# Refining a nanobody against an archaeal SCP2 domain

The nanobody covers a mostly helical patch of its target, an SCP2 domain-containing protein from unclassified Candidatus Altiarchaeales. This surface mixes acidic side chains with histidines, a glutamine, a lysine and small nonpolar residues. All structures and binding changes here come from computation, and none is measured.

Target sequence: MEININYKAVEARRNYFPEGNVEIRNNATITNMSKKDDKFEVSFVFTANFEPNIGVIRLEGEMSMLNLNEEDKHAVGEWEKSGRKKMPDAMMQKINHIMISNCMIEATVLSRDVKLPAPLPPIIPPQPAGKKEDNKFTGSYIR

Starting nanobody: EVQLVESGGGVVQPGGSLRLSCVASRITLRFYAMAWYRQTPGNQRDWLATISTKGNTNYADSVKGRFTVSRDNAKNTVYLQMNSLRPEDTALYYCRDYLDLYWGQGTLVTVSS

Predicted complex (target, then binder):
Amino acid sequence: MEININYKAVEARRNYFPEGNVEIRNNATITNMSKKDDKFEVSFVFTANFEPNIGVIRLEGEMSMLNLNEEDKHAVGEWEKSGRKKMPDAMMQKINHIMISNCMIEATVLSRDVKLPAPLPPIIPPQPAGKKEDNKFTGSYIR
Amino acid sequence: EVQLVESGGGVVQPGGSLRLSCVASRITLRFYAMAWYRQTPGNQRDWLATISTKGNTNYADSVKGRFTVSRDNAKNTVYLQMNSLRPEDTALYYCRDYLDLYWGQGTLVTVSS
């Protein structure tokens, strides 16, 4: 299976420099799914919001999936039989994982360009007893 | 190290039944869609069945009605119940995760008359 992502629009805005805790809220929405020949396409909007009003990263684009394996072809077939209304849960889990992972990479690059923190969950090393953590992270994902 | 271990294979007569098990270590299967594949020598792996995290299932046409995939999240295990076995079902059977990151070593099923 081959994956191609084409971003139609990218926006990165920082309103002011963060000077404390930044709450990051990620959201991804599938706006359309379509199939033509062997190409399955997912249109999406991804946002990373840096709160309170510190900034936003917005990605709009399409993910193309080509040369689907037998399992994925079967799932797309079931979606088509449903009148393009219900994608099998297992395939939806795969689509969301691939889409969000790629959007997170792009959003991280853009966050650097505008001096925002990376919108990824922090990797927290083991800490001594009593040390306080300052970082927060919240995310929302398409089901 | 994440591992998937298949078991329950063996020799069975045509028309017989077997139940395969796939036990995972170091990942929690409850959070993953899982699938069964099989392979004959010199061929690619053929998809058989998929079970979602919600327990919804999909089957290849070649096994629909004869094979049933299920999960027991308390045992971190996925099963393949195979009924009405035929000689063409002779193969090495594998389980895997939804991203093709982890595969087991397989369990051999031989259907001989």
């Amino acid at each position: 299976m081959e994956i191609n992502i084409n971003y139609k629009a990218v926006e990165a805005r920082r309103n002011y420099f963060p000077e404390g805790n930044v709450e990051i809220r990620n959201n991804a929405t599938i706006t359309n799914m379509s199939k033509k020949d062997d190409k399955f396409e997912v249109s999406f909007v991804f946002t990373a919001n840096f709160e309170p009003n510190i900034g936003v990263i917005r990605l709009e684009g399409e993910m193309s999936m080509l040369n689907l394996n037998e399992e994925d072809k079967h799932a797309v077939g079931e979606w088509e039989k449903s009148g393009r209304k219900k994608m099998p849960d297992a395939m939806m889990q795969k689509i969301n994982h691939i889409m969000i992972s790629n959007c997170m990479i792009e959003a991280t690059v853009l966050s650097r360009d505008v001096k925002l923190p990376a919108p990824l969950p922090p990797i927290i090393p083991p800490q001594p007893a009593g040390k306080k953590e300052d970082n927060k992270f919240t995310g929302s994902y398409i089901r | 190290e994440v591992q998937l271990v298949e078991s329950g294979g063996g020799v069975v007569q045509p028309g017989g039944s077997l139940r395969l098990s796939c036990v995972a270590s170091r990942i929690t299967l409850r959070f993953y869609a899982m699938a069964w594949y099989r392979q004959t020598p010199g061929n690619q792996r053929d998809w058989l069945a998929t079970i979602s995290t919600k327990g919804n299932t999909n089957y290849a046409d070649s096994v629909k009605g004869r094979f049933t995939v299920s999960r027991d999240n308390a045992k971190n295990t996925v099963y393949l119940q195979m009924n009405s076995l035929r000689p063409e079902d002779t193969a090495l059977y594998y389980c895997r995760d939804y991203l093709d990151l982890y595969w087991g070593q397989g369990t051999l099923v031989t259907v001989s008359s």

Numbering is sequential along each chain, with no antibody scheme applied. The nanobody's framework meets target Glu70, Glu71 and His74, while CDR2 spans Glu71, His74, Asp89 and Ala90. CDR1 holds Gln93, and CDR3 lies along Gln93, Lys94 and His97.

Each candidate is built on the baseline, the best design so far, and its replacements are kept only if predicted binding improves.

## 1. F31Q/S52F

It seems from the model that the F31Q/S52F variant binds far less strongly than the baseline. No reliable binding arrangement emerges. Binder Phe31 in CDR1 hydrogen-bonds to target Gln93 through its backbone, which glutamine could also do. Ser52 in CDR2 sits against target Asp89 and Ala90, where a ring may not fit.

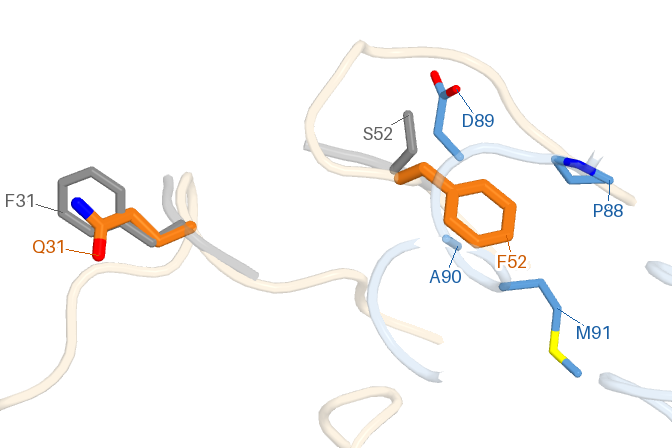
F31Q/S52F is overlaid on the earlier pose near target Asp89 and Ala90, with old side chains gray, new ones orange and target residues blue. Dashes in these pictures mark polar contacts in a single prediction; the text goes by what most predictions agree on, which may be fewer bonds.

## 2. Y59S/R96H

Following Y59S/R96H, the complex shows impaired predicted binding. Binder Ser59 keeps the backbone hydrogen bond to target His74. In CDR3, His96 gives up arginine's faint contact with target Glu71, and probably its positive charge. Binder Ala33 also loses its backbone bond to target Gln93.

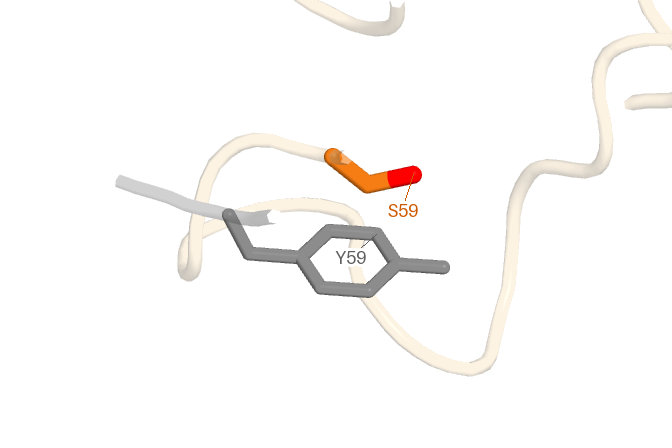
Y59S is shown with no target residue near enough to draw.

## 3. F31T/L99D

As a result of F31T/L99D, much predicted affinity is lost. The model cannot place the nanobody with confidence. Binder Leu99 in CDR3 normally rests on target His97, and aspartate would put a charge in that nonpolar contact. Removing the ring at binder position 31 may also contribute.

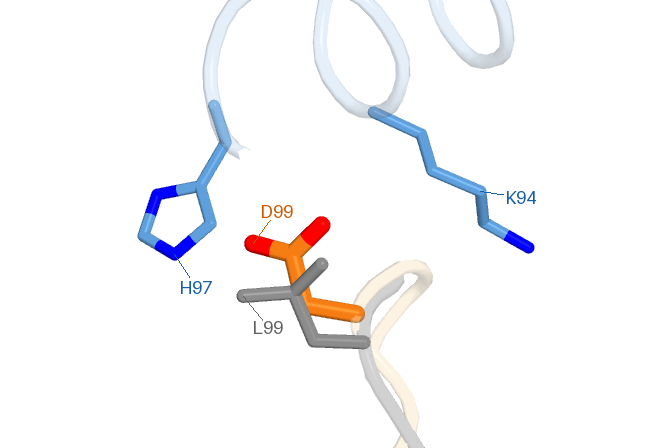
L99D is overlaid on the earlier pose beside target Lys94 and His97.

## 4. S52Y/N58K

The S52Y/N58K variant appears in the model to bind far less strongly than the baseline. Its placement is uncertain. Binder position 52 again receives a ring, while a long, charged lysine replaces Asn58, the CDR2 residue against target His74. Either could disturb the fit.

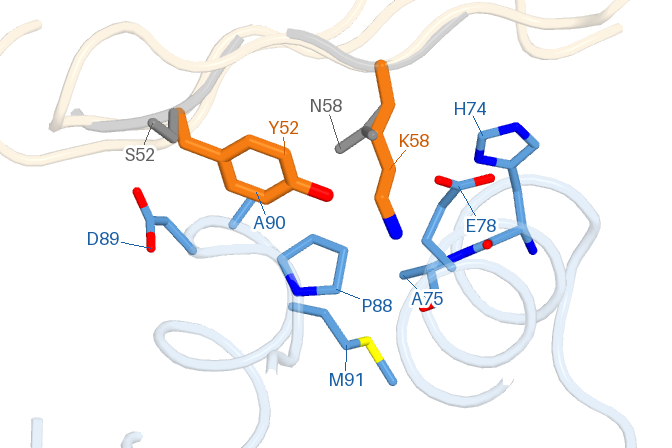
S52Y/N58K is overlaid on the earlier pose near target His74, Asp89 and Ala90.

## 5. Y98E/L99M

After Y98E/L99M, computed binding is severely impaired. No dependable complex forms. Binder Tyr98 lies against target Gln93 and Lys94, and Leu99 against His97. Glutamate might attract the lysine, but it lacks tyrosine's broad face, and methionine is floppier than leucine.

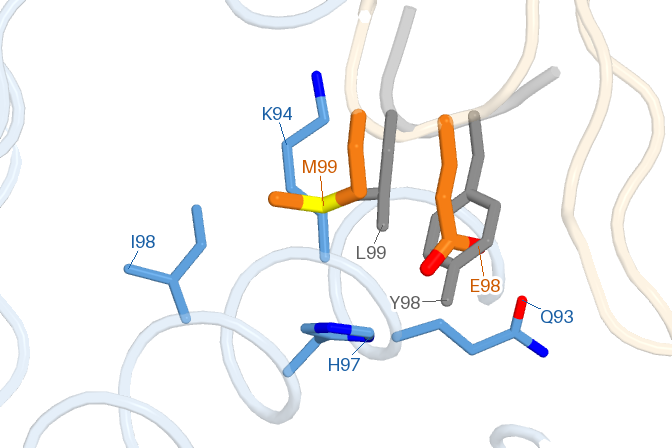
Y98E/L99M is shown with target Gln93, Lys94 and His97.

## 6. S52Y/T53Y

With S52Y/T53Y, predicted affinity falls sharply. The model finds no convincing orientation. Binder Thr53 only grazes target Gln93, so there is little contact to lose there. Three candidates with a ring at position 52 have now fared alike, suggesting crowding against target Asp89 and Ala90, though each carries a second replacement.

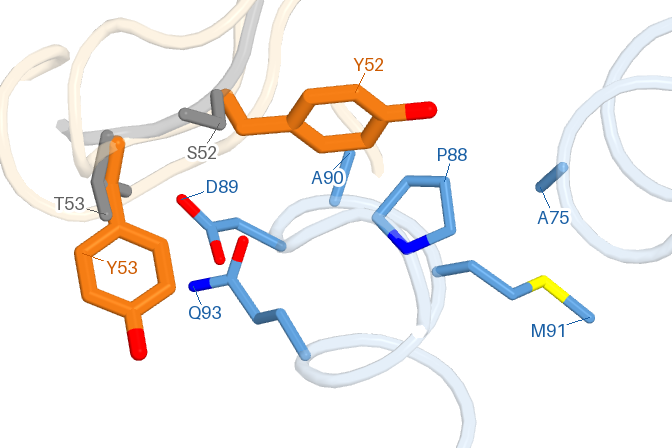
S52Y/T53Y is overlaid on the earlier pose near target Asp89, Ala90 and Gln93.

## 7. A33V/Y59G

The model suggests that A33V/Y59G binds far less strongly than the baseline. How it would dock is unclear. Binder Ala33 touches target Ala90 and bonds to Gln93 through its backbone, a close approach that branched valine could obstruct. Glycine at 59 may loosen the backbone that bonds to target His74.

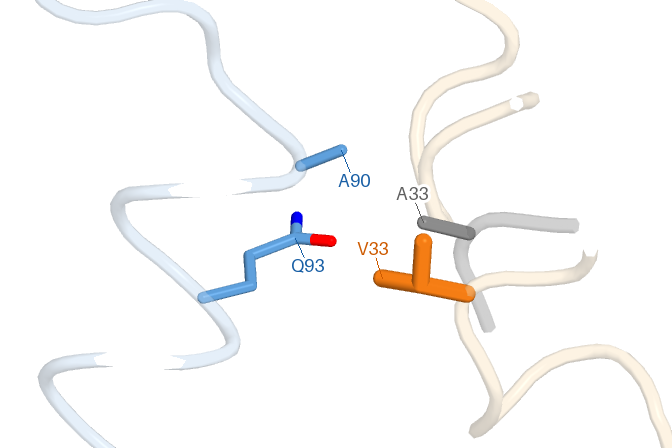
A33V is shown with target Ala90 and Gln93.

## 8. T50Y/N58V

Following T50Y/N58V, the complex shows greatly impaired predicted binding. Its geometry is unresolved. Binder Thr50 in CDR2 both touches and hydrogen-bonds to target Glu71, and tyrosine would carry the hydroxyl much farther out. Valine also changes the shape facing target His74.

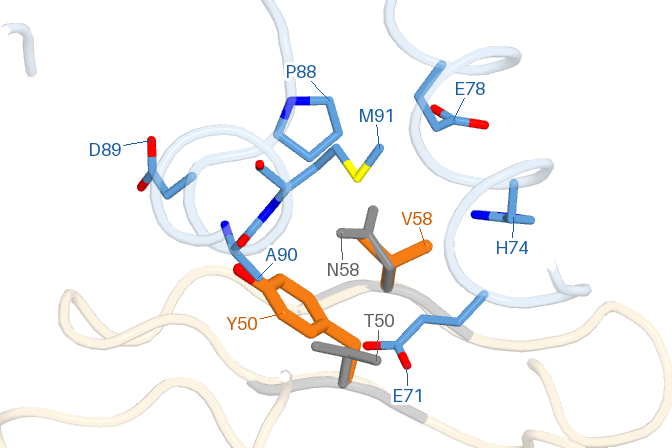
T50Y/N58V is overlaid on the earlier pose near target Glu71, His74 and Ala90.

## 9. N56S/N58F

As a result of N56S/N58F, computed affinity drops steeply. No trustworthy arrangement is found. Binder Asn56 in CDR2 hydrogen-bonds to target Asp89, which the shorter serine may not reach. A rigid phenylalanine may also sit poorly against target His74.

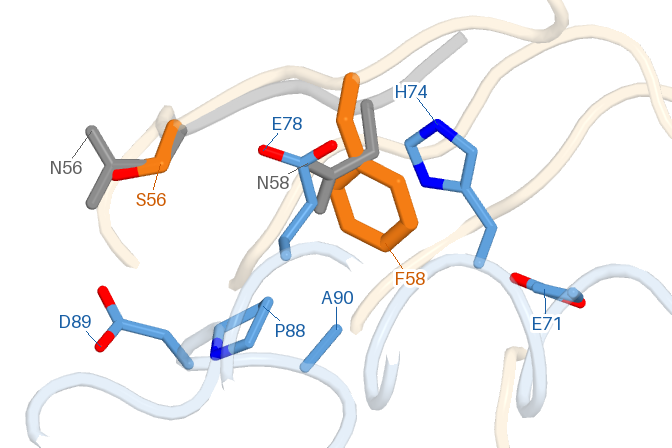
N56S/N58F is shown with target His74, Pro88 and Asp89.

## 10. T53I/Y59W

It seems that the T53I/Y59W variant binds less strongly than the baseline in the model. Binder Ile53 trades a glancing contact with target Gln93 for one with Pro128, and Trp59 keeps the backbone bond to His74. These contacts do not explain the decline.

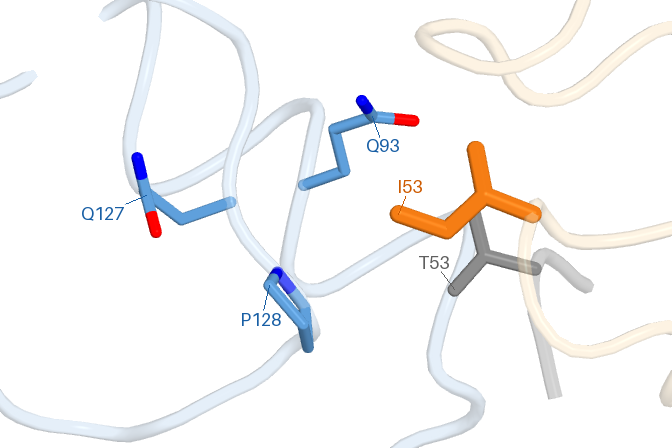
T53I is shown with target Gln93, Gln127 and Pro128.

## 11. F31W/N58M

Following F31W/N58M, the complex shows improved predicted binding. This becomes the baseline. Binder Trp31 keeps the backbone bond to target Gln93 and adds contact with Pro125. Met58 reaches beyond target His74 to Ala75 and Pro88, where a flexible, nonpolar chain plausibly fits well.

The nanobody also shifts. Its Tyr32 meets target Pro126, its Tyr98 reaches His97, and its Asp46 no longer sits near the like-charged Glu70. Neither replacement can be credited alone.

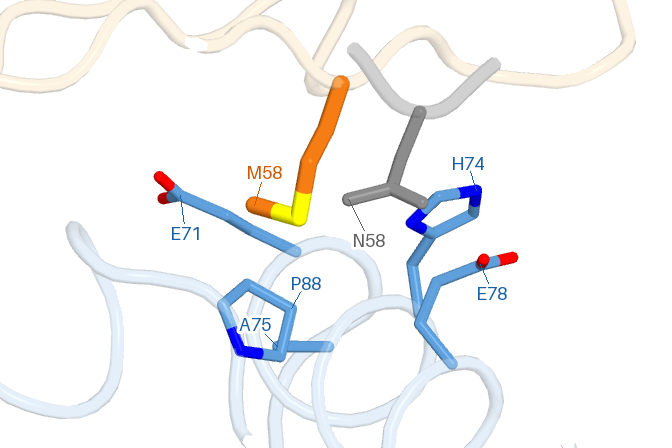
N58M is shown with target His74, Ala75 and Pro88.

## 12. R96N/L99F

With R96N/L99F, a great deal of predicted affinity is lost. The model settles on no clear complex. In the new baseline, binder Arg96 forms a salt bridge with target Glu71, which neutral asparagine cannot do. Phenylalanine may also be too bulky where Leu99 rests against target Lys94 and His97.

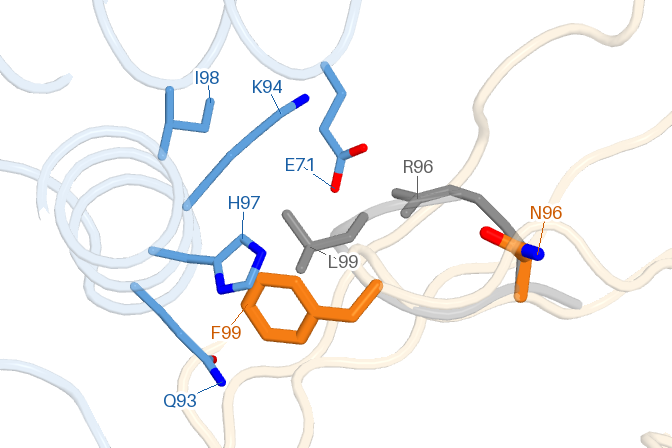
R96N/L99F is shown with target Glu71, Lys94 and His97.

## 13. Y32S/A33R

The Y32S/A33R variant is expected to bind less strongly than the baseline. Binder Ser32 loses target Pro126. Arg33 still touches target Ala90 and gains a salt bridge to Glu71, but it loses the backbone bond to Gln93 and approaches the positive Lys94.

Binder Tyr37 and Arg96 both let go of Glu71, and Tyr98 leaves Lys94. The new salt bridge apparently displaces existing partners.

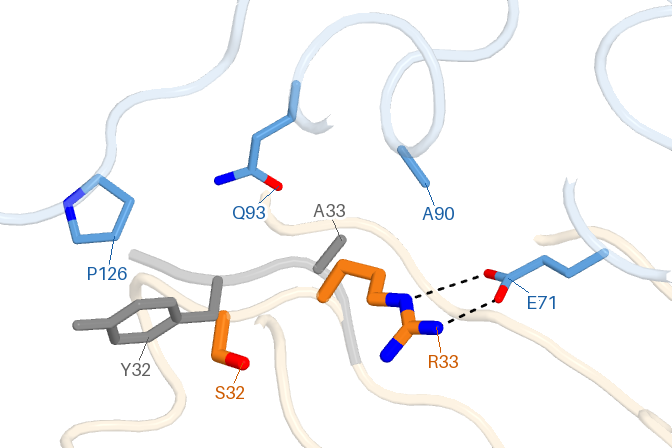
Y32S/A33R is shown with target Glu71, Ala90, Gln93 and Pro126.

## 14. G55A/R96K

After G55A/R96K, modelled binding is improved. Both replacements join the baseline. Binder Lys96 preserves the salt bridge to target Glu71, while position 55 in CDR2 makes no lasting target contact before or after. Trp31 loses target Pro125 and lies against Pro126. Alanine might stiffen the loop, but the contacts leave the gain unexplained.

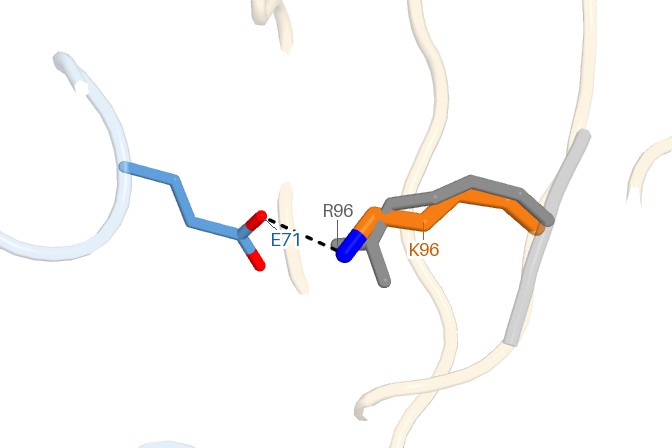
R96K is shown with target Glu71.

## 15. W31F/M58E

As a result of W31F/M58E, predicted affinity falls heavily. The nanobody moves, and neither new residue keeps a stable contact. Binder position 31 loses target Gln93 and Pro126, and position 58 loses His74, Ala75 and Pro88. Since the starting design accommodates Phe31, a negative charge on that largely nonpolar patch is the likelier cause.

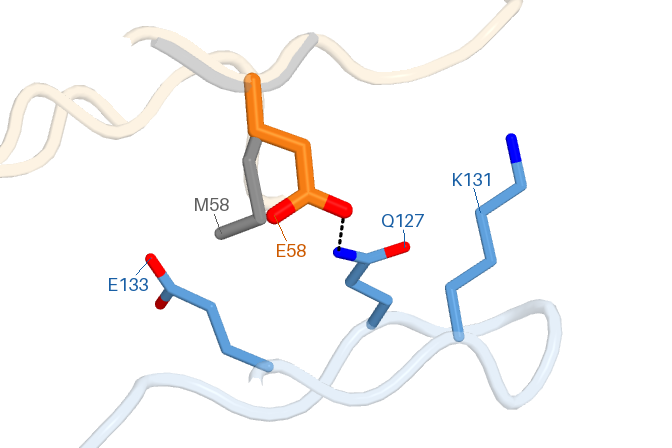
M58E is shown near target Gln127, Lys131 and Glu133, with the old binder overlaid on the new pose.

## 16. T50Y/K96R

The model indicates that T50Y/K96R binds far less strongly than the baseline. Its position on the target is uncertain. Both replacements alter binder partners of target Glu71. Arg96 makes that salt bridge in an earlier baseline, so suspicion falls on Tyr50, which also features in candidate 8.

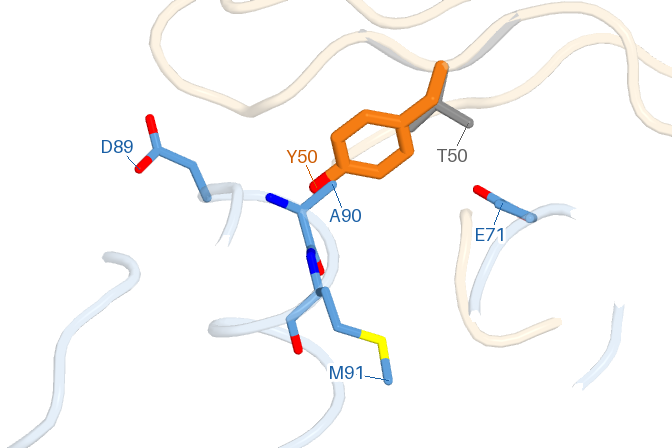
T50Y is overlaid on the earlier pose near target Glu71 and Ala90.

## 17. Y59F/Y98M

Following Y59F/Y98M, predicted binding is badly impaired. Binder position 59 merely brushes target His74 with either ring. Met98 keeps target Gln93 and finds Gln127, but gives up Lys94 and His97.

Binder Ser52 and Thr53 gain hydrogen bonds to target Asp89 and Gln93, respectively. Meanwhile, Trp31 and Ala33 lose their backbone bonds to Gln93, and Tyr32 leaves Pro126. Tyr98 may therefore help hold CDR1 in place.

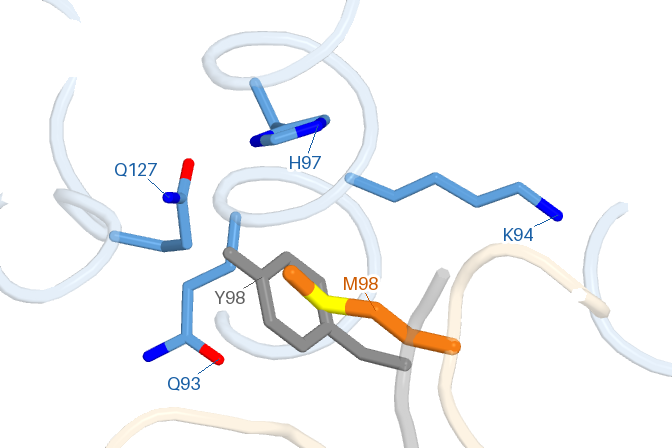
Y98M is shown with target Gln93, Lys94, His97 and Gln127.

## 18. Y32R/Y98F

With Y32R/Y98F, computed affinity is greatly reduced. No credible docking results. Arginine replaces the binder ring that rests on target Pro126, and phenylalanine removes the hydroxyl from the ring spanning Gln93, Lys94 and His97. Their effects cannot be separated.

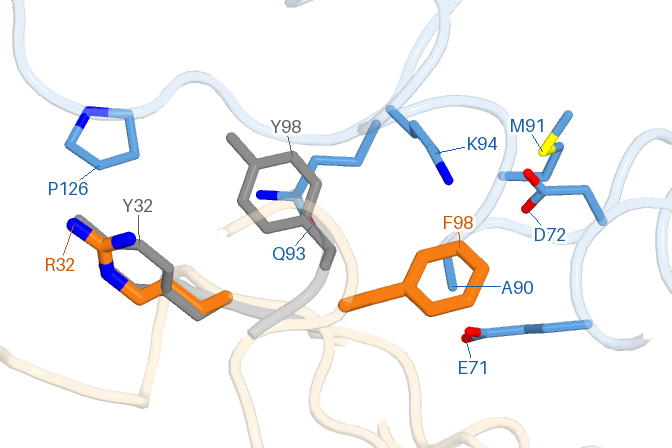
Y32R/Y98F is overlaid on the earlier pose near target Gln93, Lys94 and Pro126.

## The resulting design

The best design is candidate 14, carrying F31W/G55A/N58M/R96K. It is predicted to bind far better than the starting nanobody, with moderate confidence in the modelled interface.

Final sequence: EVQLVESGGGVVQPGGSLRLSCVASRITLRWYAMAWYRQTPGNQRDWLATISTKANTMYADSVKGRFTVSRDNAKNTVYLQMNSLRPEDTALYYCKDYLDLYWGQGTLVTVSS

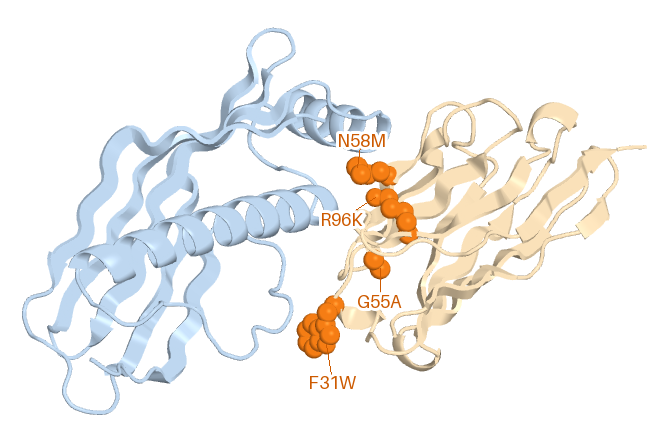
The final complex shows the target in pale blue, the binder in pale orange and the replaced side chains as orange spheres.

## What this target wants

The predictions favor surrounding target Glu71 with hydrogen bonds from binder Tyr37 and Thr50 and a positive charge at 96, while Trp47 covers Glu70, Glu71 and His74. They favor a flexible, nonpolar Met58 over target His74, Ala75 and Pro88, small residues at 33 and 52 against Ala90, and Asn56 bonded to Asp89.

Across the rest of the patch, they favor binder Trp31 and Tyr32 on target Pro126, CDR1 backbone bonds to Gln93, and Tyr98 and Leu99 along Lys94 and His97.

They disfavor rings at binder positions 50 and 52, larger residues at 33, charge at 58, acids at 98 or 99, and losing the charge at 96. Replacing Tyr59 never accompanies a predicted gain. Because every candidate pairs two replacements, these single-position preferences remain inferences.